# Designing a minibinder for an iron-sulfur cluster biosynthesis protein

How does a small protein hold on to a surface where oily side chains, charged groups and exposed backbone lie side by side? Polar groups that lose their water need new partners, while nonpolar groups need a close fit. That is the problem posed by this site on an iron-sulfur cluster biosynthesis family protein from Pseudomonadota.

Target sequence: MNNAKLVIPNCNEFMSIYGFDCEIDDAIQTVKFVNGDERVTLSFDLTVNSVRFLFYRKDCIVVDLYLEGLSELYLDENGNYLSFKFSNGLHILIKLYPQINITGTTLL

Starting minibinder, 79 residues: MKRIPADLKAELIDRSTVRIFVNGEELSADDPRLDDVFVDGDDLYVDIDDSVPDGDELTIVVRFKDGNLAIRQKILSPN

The predicted pose of the binder on its target:
């Protein structure tokens, strides 16, 4: 199943679907979302298939994830959520609306 | 033995909340694959027995003292 190369959607795709700010610098693709007092930074290291997810509320870290072993990334075509699968079977779902909510399988 | 830094500020974490997983399987405190979990200097470290092969995934789940969440997932490599 996951013998296929992981493809991280390009910045235009993130901007088109979600309206996120997105840029690539030195093999790190960073996606940012700001709504009121909530901020999300999602960073992909394109060389090691890792993701860093930082969620702040009122400038305080609420969630700080760094996970290697990313095997699949799905972008909801309607811009309502993102989902991540990892080689160890972990599945993380990030819902963006009505409020940001992160759920996972057994780790959360 | 492989010693893995969590890359977290130890002063901010609640050590009683640490959970350790290998390849998605949670390790109990007495699991022979888990040699130690401890603070040294500013960081939390996890010592994994050599019986866990390179390429396996270590996941560290911990709460900050204010209840917020941190996760570190790392693929084990030779050191």
């Amino acid at each position: 199943m996951n013998n296929a190369k992981l493809v991280i959607p390009n910045c235009n795709e993130f901007m088109s679907i979600y309206g996120f700010d997105c840029e690539i610098d030195d093999a790190i693709q960073t996606v940012k979302f700001v709504n009121g007092d909530e901020r999300v930074t999602l960073s992909f290291d394109l060389t090691v298939n890792s993701v860093r997810f930082l969620f702040y509320r009122k400038d305080c870290i609420v969630v700080d994830l760094y996970l290697e072993g990313l095997s699949e990334l799905y972008l909801d075509e309607n811009g309502n959520y993102l989902s991540f699968k990892f080689s160890n079977g972990l599945h993380i779902l990030i819902k963006l609306y009505p409020q940001i909510n992160i759920t996972g399988t057994t780790l959360l | 033995m492989k010693r893995i830094p969590a890359d977290l500020k130890a002063e901010l974490i609640d050590r009683s909340t640490v959970r350790i997983f290998v390849n998605g399987e949670e390790l109990s405190a007495d699991d022979p694959r888990l040699d130690d979990v401890f603070v040294d200097g500013d960081d939390l470290y996890v010592d994994i027995d050599d019986s866990v092969p390179d390429g396996d995934e270590l996941t560290i789940v911990v709460r900050f003292k204010d209840g917020n969440l941190a996760i570190r997932q790392k693929i084990l490599s030779p050191n």

All structures and binding outcomes here are computed predictions, with no affinity measurements behind them.

In the starting model, the binder's sixth strand pairs with the target strand running from V62 to E68, and its fifth strand lies against target loop residues N88 and L107. Each round alters the working design, meaning the best so far, and is compared with it. Residues belong to the binder unless marked as the target's.

## The paired strand and its flanks

Q: In round 1, what do E57D and F64M do together? On the fifth strand, E57 hydrogen-bonds to target S87 and the backbone of target N88, while F64 grazes target D64.

A: They are predicted to weaken binding greatly, and both are dropped. No reliable bound structure emerges, so contacts cannot show whether the shorter acid, the missing ring or both are responsible.

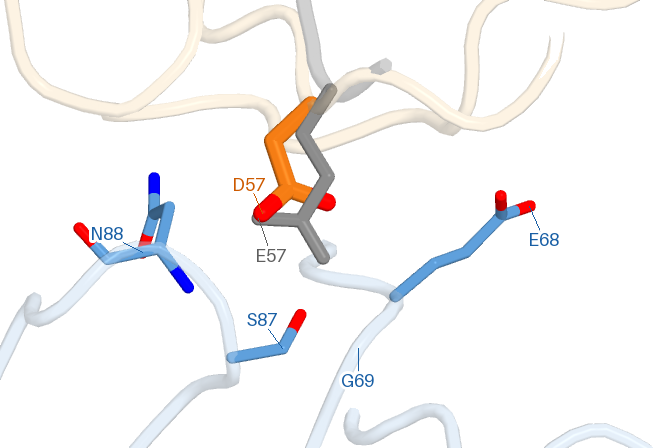
E57D is laid onto the earlier pose, with the old side chain gray, the new one orange and target E68, G69, S87 and N88 blue. Dashes in these pictures mark polar contacts in a single prediction; the text goes by what most predictions agree on, which may be fewer bonds.

Q: Q73, on the sixth strand, pairs with target Y66 and E68, rests on target L67, and makes further hydrogen bonds to target N88 and the target E68 backbone. How does Q73V fare in round 2?

A: Predicted binding weakens, so Q73 stays. Valine keeps the pairing and packing but cannot make side-chain hydrogen bonds, and E57 loses its bonds to the target loop too. Glutamine's polar tip probably helps secure this end of the interface.

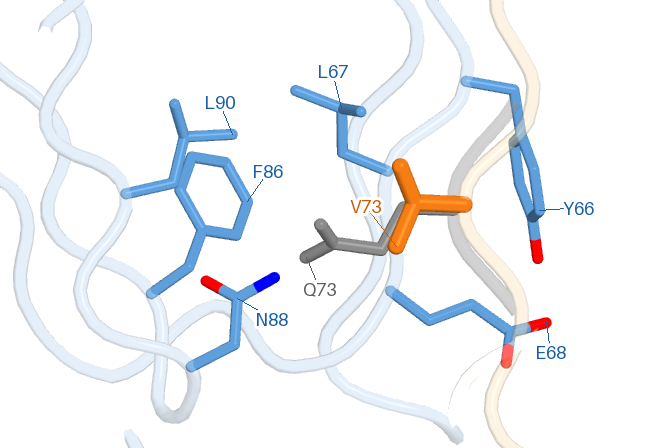
Q73V is shown with target Y66, L67, E68 and N88.

Q: Round 3 tries G24S in a binder loop, where glycine only brushes target N88. What follows?

A: Binding is predicted to stay about the same, and the substitution is not kept. Serine also only brushes target N88, so its hydroxyl apparently finds little to do.

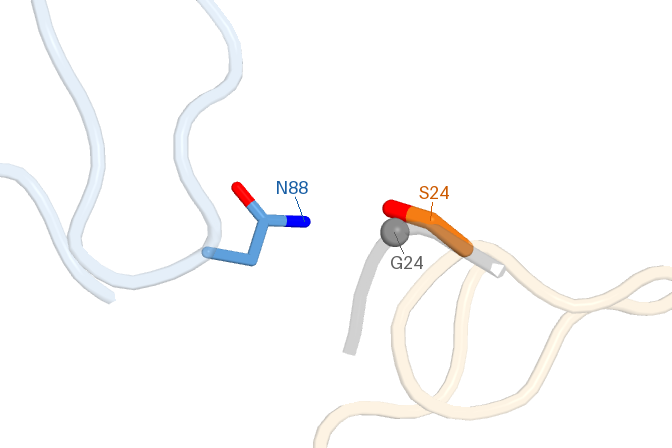
G24S appears beside target N88.

Q: Loop residue N23 just reaches target N88, while L69 pairs with target V62 and D64 and leans on target L65. What happens with N23L and L69Y in round 4?

A: A large loss of binding is predicted, with no dependable pose, and neither is retained. Tyrosine may be too bulky beside the paired strands, but its effect cannot be separated from that of N23L.

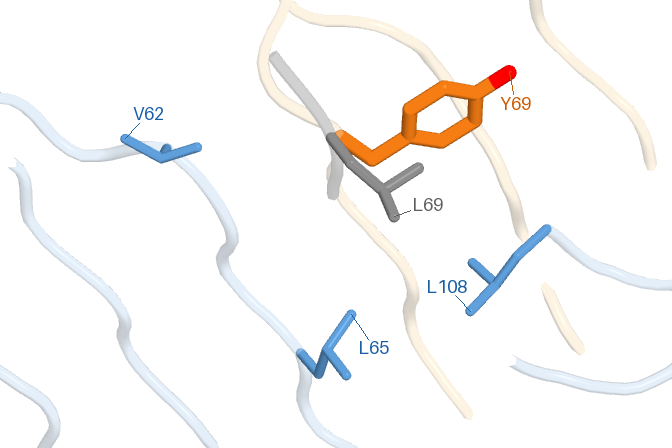
L69Y is overlaid on the earlier pose near target V62, L65 and L108.

Q: Round 5 combines R19K and I75V. R19, on the second strand, skims target L107, and I75 meets target E68 through packing and a backbone hydrogen bond. What is the effect?

A: Predicted binding hardly moves, so the working design stands. K19 has no steady target contact, and V75 preserves both interactions, suggesting that isoleucine's extra carbon matters little here.

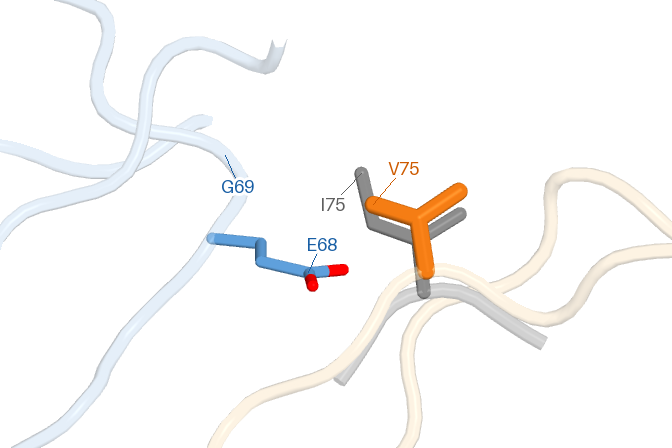
I75V is shown with target E68 and G69.

Q: Round 6 pairs E57D with A70I. E57 bonds to target S87 and N88, and A70, on the sixth strand, lightly touches target D64. How does this pair do?

A: It is predicted to weaken binding and is set aside. D57 still packs against and bonds to target N88 but loses target S87, while I70 adds no firm contact. Aspartate's shorter reach could be the cause, although neither substitution is tested alone.

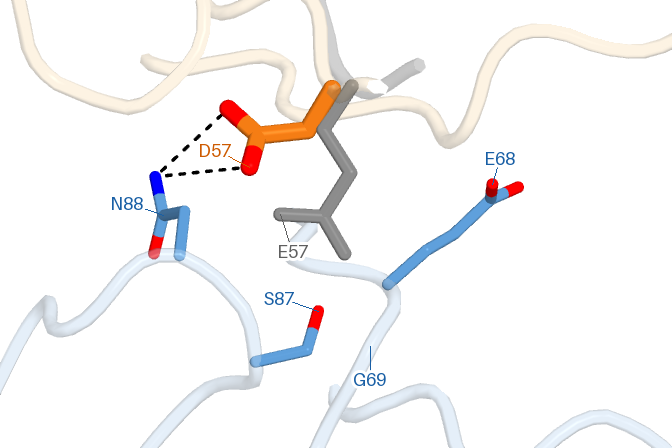
E57D appears among target E68, G69, S87 and N88.

## The middle of the strand and the loop before it

Q: Loop residue D66 has no lasting target contact. I71 pairs with target D64 and Y66 and sits against target L65 and L67. What do D66N and I71F bring in round 7?

A: Together they are predicted to strengthen binding, and both enter the working design. N66 hydrogen-bonds to the backbone of target I61, F71 keeps isoleucine's contacts, and F64 settles against target I61. An amide can donate a hydrogen bond where a carboxylate cannot, which may help, but the credit belongs to the pair.

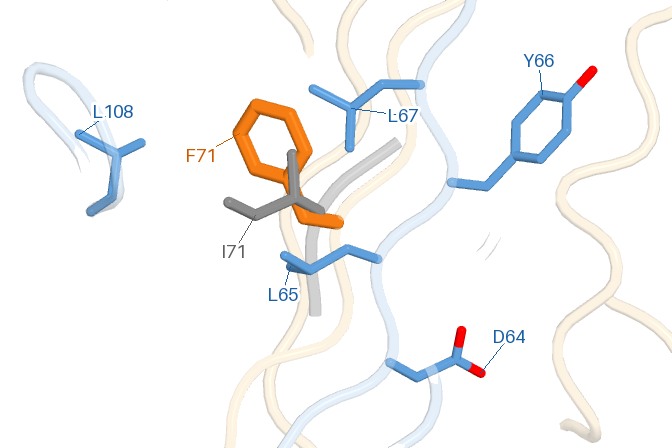
I71F is shown with target D64, L65, Y66, L67 and L108.

Q: On the fifth strand, V61 now rests on target L108. On the sixth, N68 bonds to the backbone of target I61 and contacts target V62. What comes of V61R and N68G in round 8?

A: Stronger binding is predicted, and both are carried forward. R61 only grazes target L107, and G68 makes slight contact with target I61 and V62, but L69 gains a backbone hydrogen bond with target V62. Glycine's flexibility might ease strand pairing, though arginine's share is unknown.

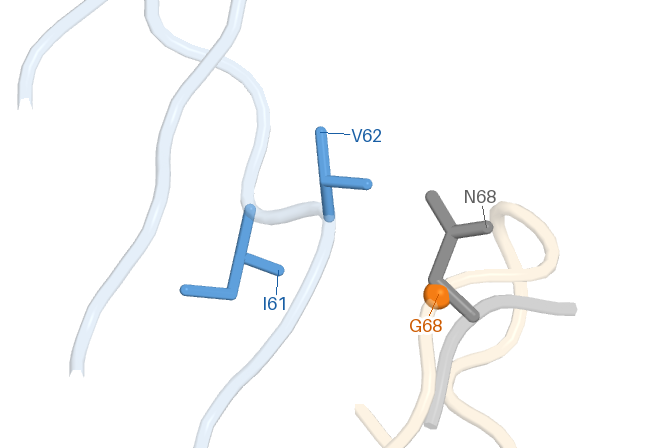
N68G appears next to target I61 and V62.

Q: Round 9 tests F64M and R72K. F64 lies against target I61 and D64. R72, near the like-charged target R52, forms a salt bridge and a hydrogen bond with target D64 and rests on target Y66. What is the result?

A: The pair is predicted to weaken binding sharply and is discarded. No trustworthy pose is found. F64M also features in round 1, which casts suspicion on losing the aromatic ring without proving the case.

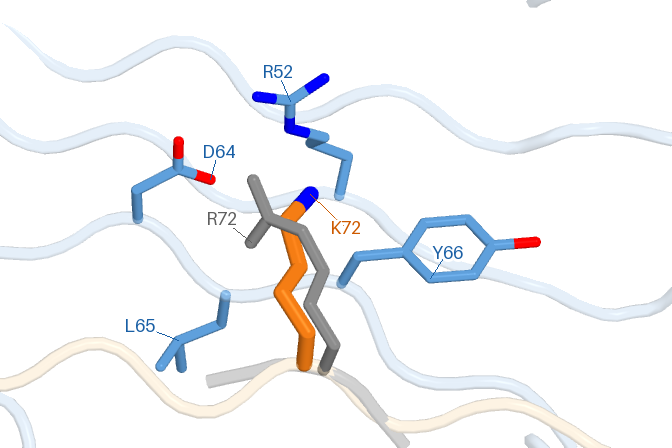
R72K is placed on the earlier pose with target R52, D64, L65 and Y66.

Q: R19 now has no steady partner on the target, and L69 pairs through its backbone with target V62 and D64. How do R19W and L69D fare in round 10?

A: Predicted binding falls steeply, and neither is kept. W19 finds no lasting contact and D69 maintains the pairing, but F71 loses its packing against target L67 and L107. A charge in these nonpolar surroundings may unsettle the strand, though tryptophan could contribute.

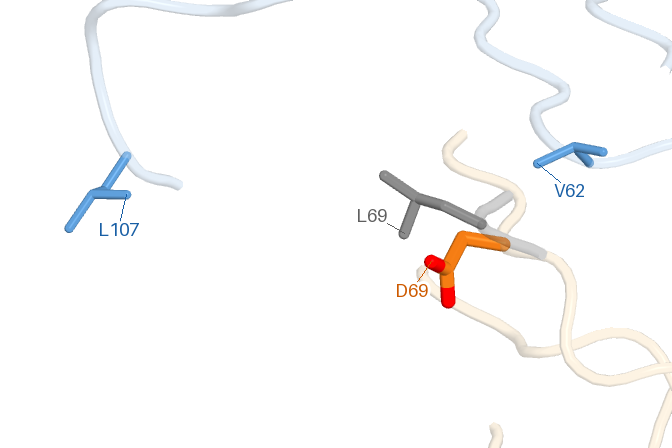
L69D is shown near target V62 and L107.

Q: R61 skims target L107, and A70 skims target D64. What do R61K and A70L do in round 11?

A: They leave predicted binding essentially level and are not adopted. K61 bonds to the backbone of target T106, and L70 packs against target D64. These added contacts may simply be worth little.

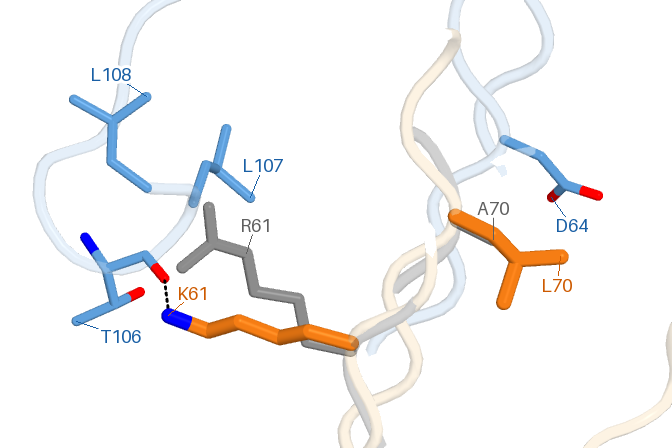
R61K and A70L appear with target D64, T106, L107 and L108.

## Side chains along the sixth strand

Q: N66 bonds to the backbone of target I61. Q73 supplements its strand pairing with packing against target L67 and hydrogen bonds to target E68 and N88. What follows from N66Q and Q73S in round 12?

A: Binding is predicted to become much weaker, with no reliable pose, so both are dropped. The residues remain polar but change length, which may put their partners out of alignment. That would fit round 2, although either substitution could be responsible.

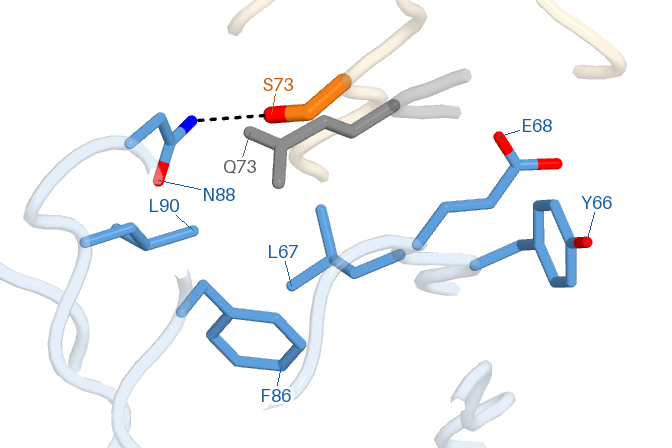
Q73S is superimposed on the earlier pose beside target Y66, L67, E68 and N88.

Q: I75 currently meets target E68 through a backbone hydrogen bond. What does I75F do in round 13?

A: Little change in binding is predicted, and isoleucine stays. F75 keeps the bond and adds packing against target E68 and G69. Taken with I75V, this suggests a position tolerant of different nonpolar sizes.

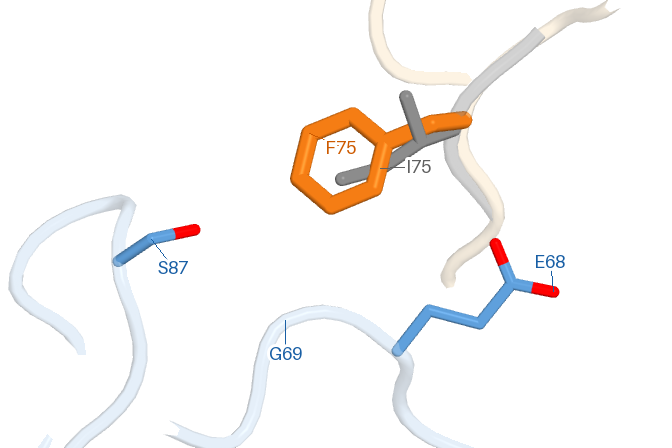
I75F is shown with target E68, G69 and S87.

Q: F71 pairs with target D64 and Y66 and presses against target L65, L67 and L107. How does F71I fare in round 14?

A: This substitution is predicted to strengthen binding and joins the working design. I71 retains the pairing and the contacts with target L65 and L107, losing target L67, while I75 regains packing against target E68. The smaller side chain may fit more comfortably. This hints that D66N drove the gain in round 7, although the surrounding sequence has since changed.

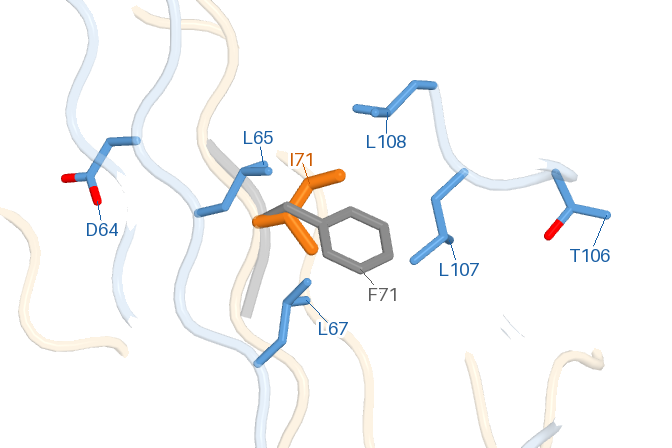
F71I appears among target D64, L65, L67, L107 and L108.

Q: Round 15 tries I71R, replacing the side chain that lies against target L65 and L107. What happens?

A: Far weaker binding is predicted, and I71 remains. No credible complex emerges, probably because a long, charged side chain is costly to bury among the target's leucines.

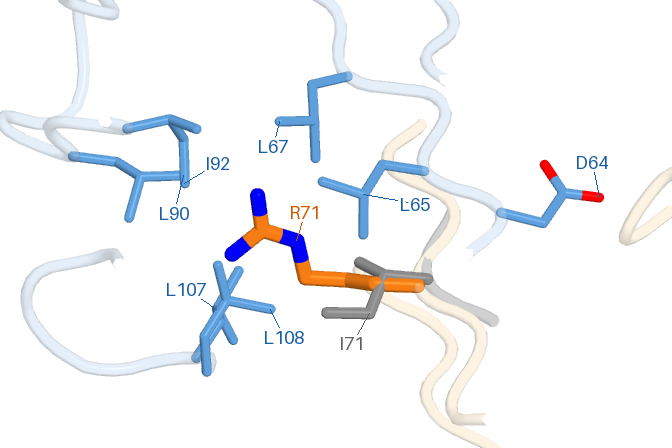
I71R is laid onto the earlier pose among target L65, L67, L90, I92, L107 and L108.

Q: R61 now bonds to the backbone of target L107, while R72 bridges to target D64 and rests on target Y66, close to target R52. What do R61L and R72F do in round 16?

A: Predicted binding is about unchanged, so both arginines stay. L61 has no steady contact, and F72 keeps only the packing against target Y66. New salt bridges link D7 to target R52 and K74 to target E68. These, along with relief of charge repulsion, may offset the lost bonds.

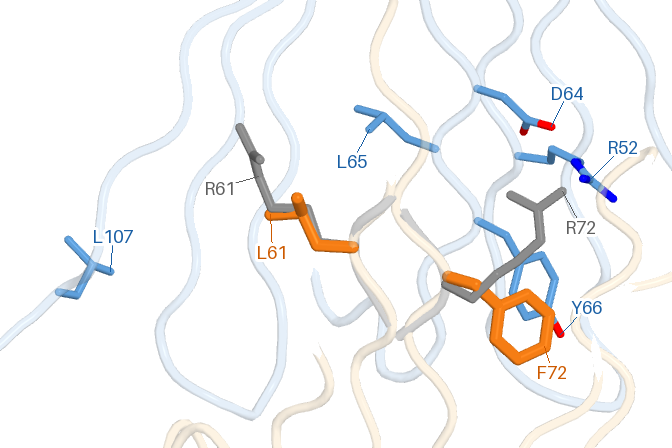
R72F and R61L are shown with target R52, D64, L65, Y66 and L107.

Q: G68 lightly touches target I61 and V62, as A70 does target D64. What is the effect of G68D and A70I in round 17?

A: They are predicted to weaken binding markedly, and neither is retained. D68 packs against target V62 and I70 still only grazes target D64, while L69 loses a backbone bond to target V62. This mirrors round 8 and suggests that glycine aids pairing, but A70I, also present in round 6, may share the blame.

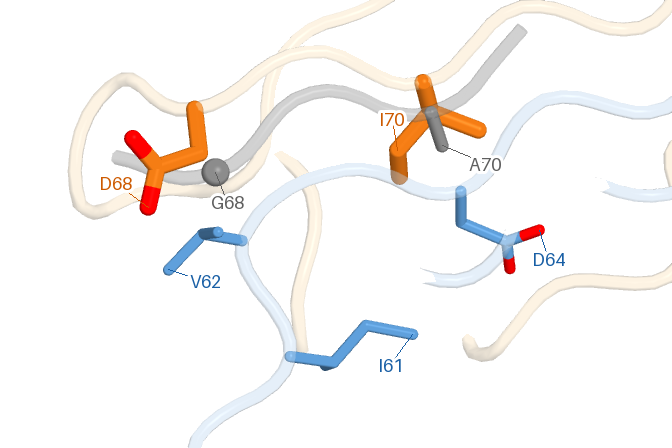
G68D and A70I appear beside target I61, V62 and D64.

## The whole interface

The best design overall is the one from round 14, which differs from the start by V61R, D66N and N68G. It is predicted to bind far more strongly than the start, and its interface is modelled with confidence.

Final sequence: MKRIPADLKAELIDRSTVRIFVNGEELSADDPRLDDVFVDGDDLYVDIDDSVPDGDELTIRVRFKNGGLAIRQKILSPN

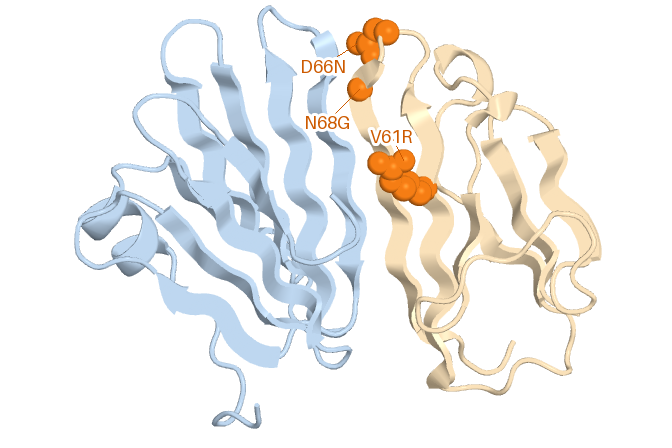
The final complex shows the target in pale blue and the binder in pale orange, with side chains that differ from the start as orange spheres.

The predictions favor a binder that extends the target's sheet, with the backbone of positions 69, 71, 73 and 75 bonding along target V62, D64, Y66 and E68. Position 71 is best served by a nonpolar side chain against the target's leucines: isoleucine ranks above phenylalanine and far above arginine. At 73, glutamine is favored, probably because it both packs against target L67 and reaches target N88.

Other preferences rest on paired substitutions and are less certain. The predictions favor leucine at 69, phenylalanine at 64 against target I61, asparagine at 66 to bond with that residue's backbone, glycine at 68, and glutamate at 57 beside target N88. Positions 61 and 75 appear more permissive, and position 72 can cover target Y66 with arginine or, alongside L61, phenylalanine.

The models argue against charge at 71, probably against charge or a bulky ring at 69, and against shortening the polar side chains at 57 and 73. Extra contacts at the margins bring little predicted benefit, so the priority is to preserve the strand pairing and the nonpolar fit beside it.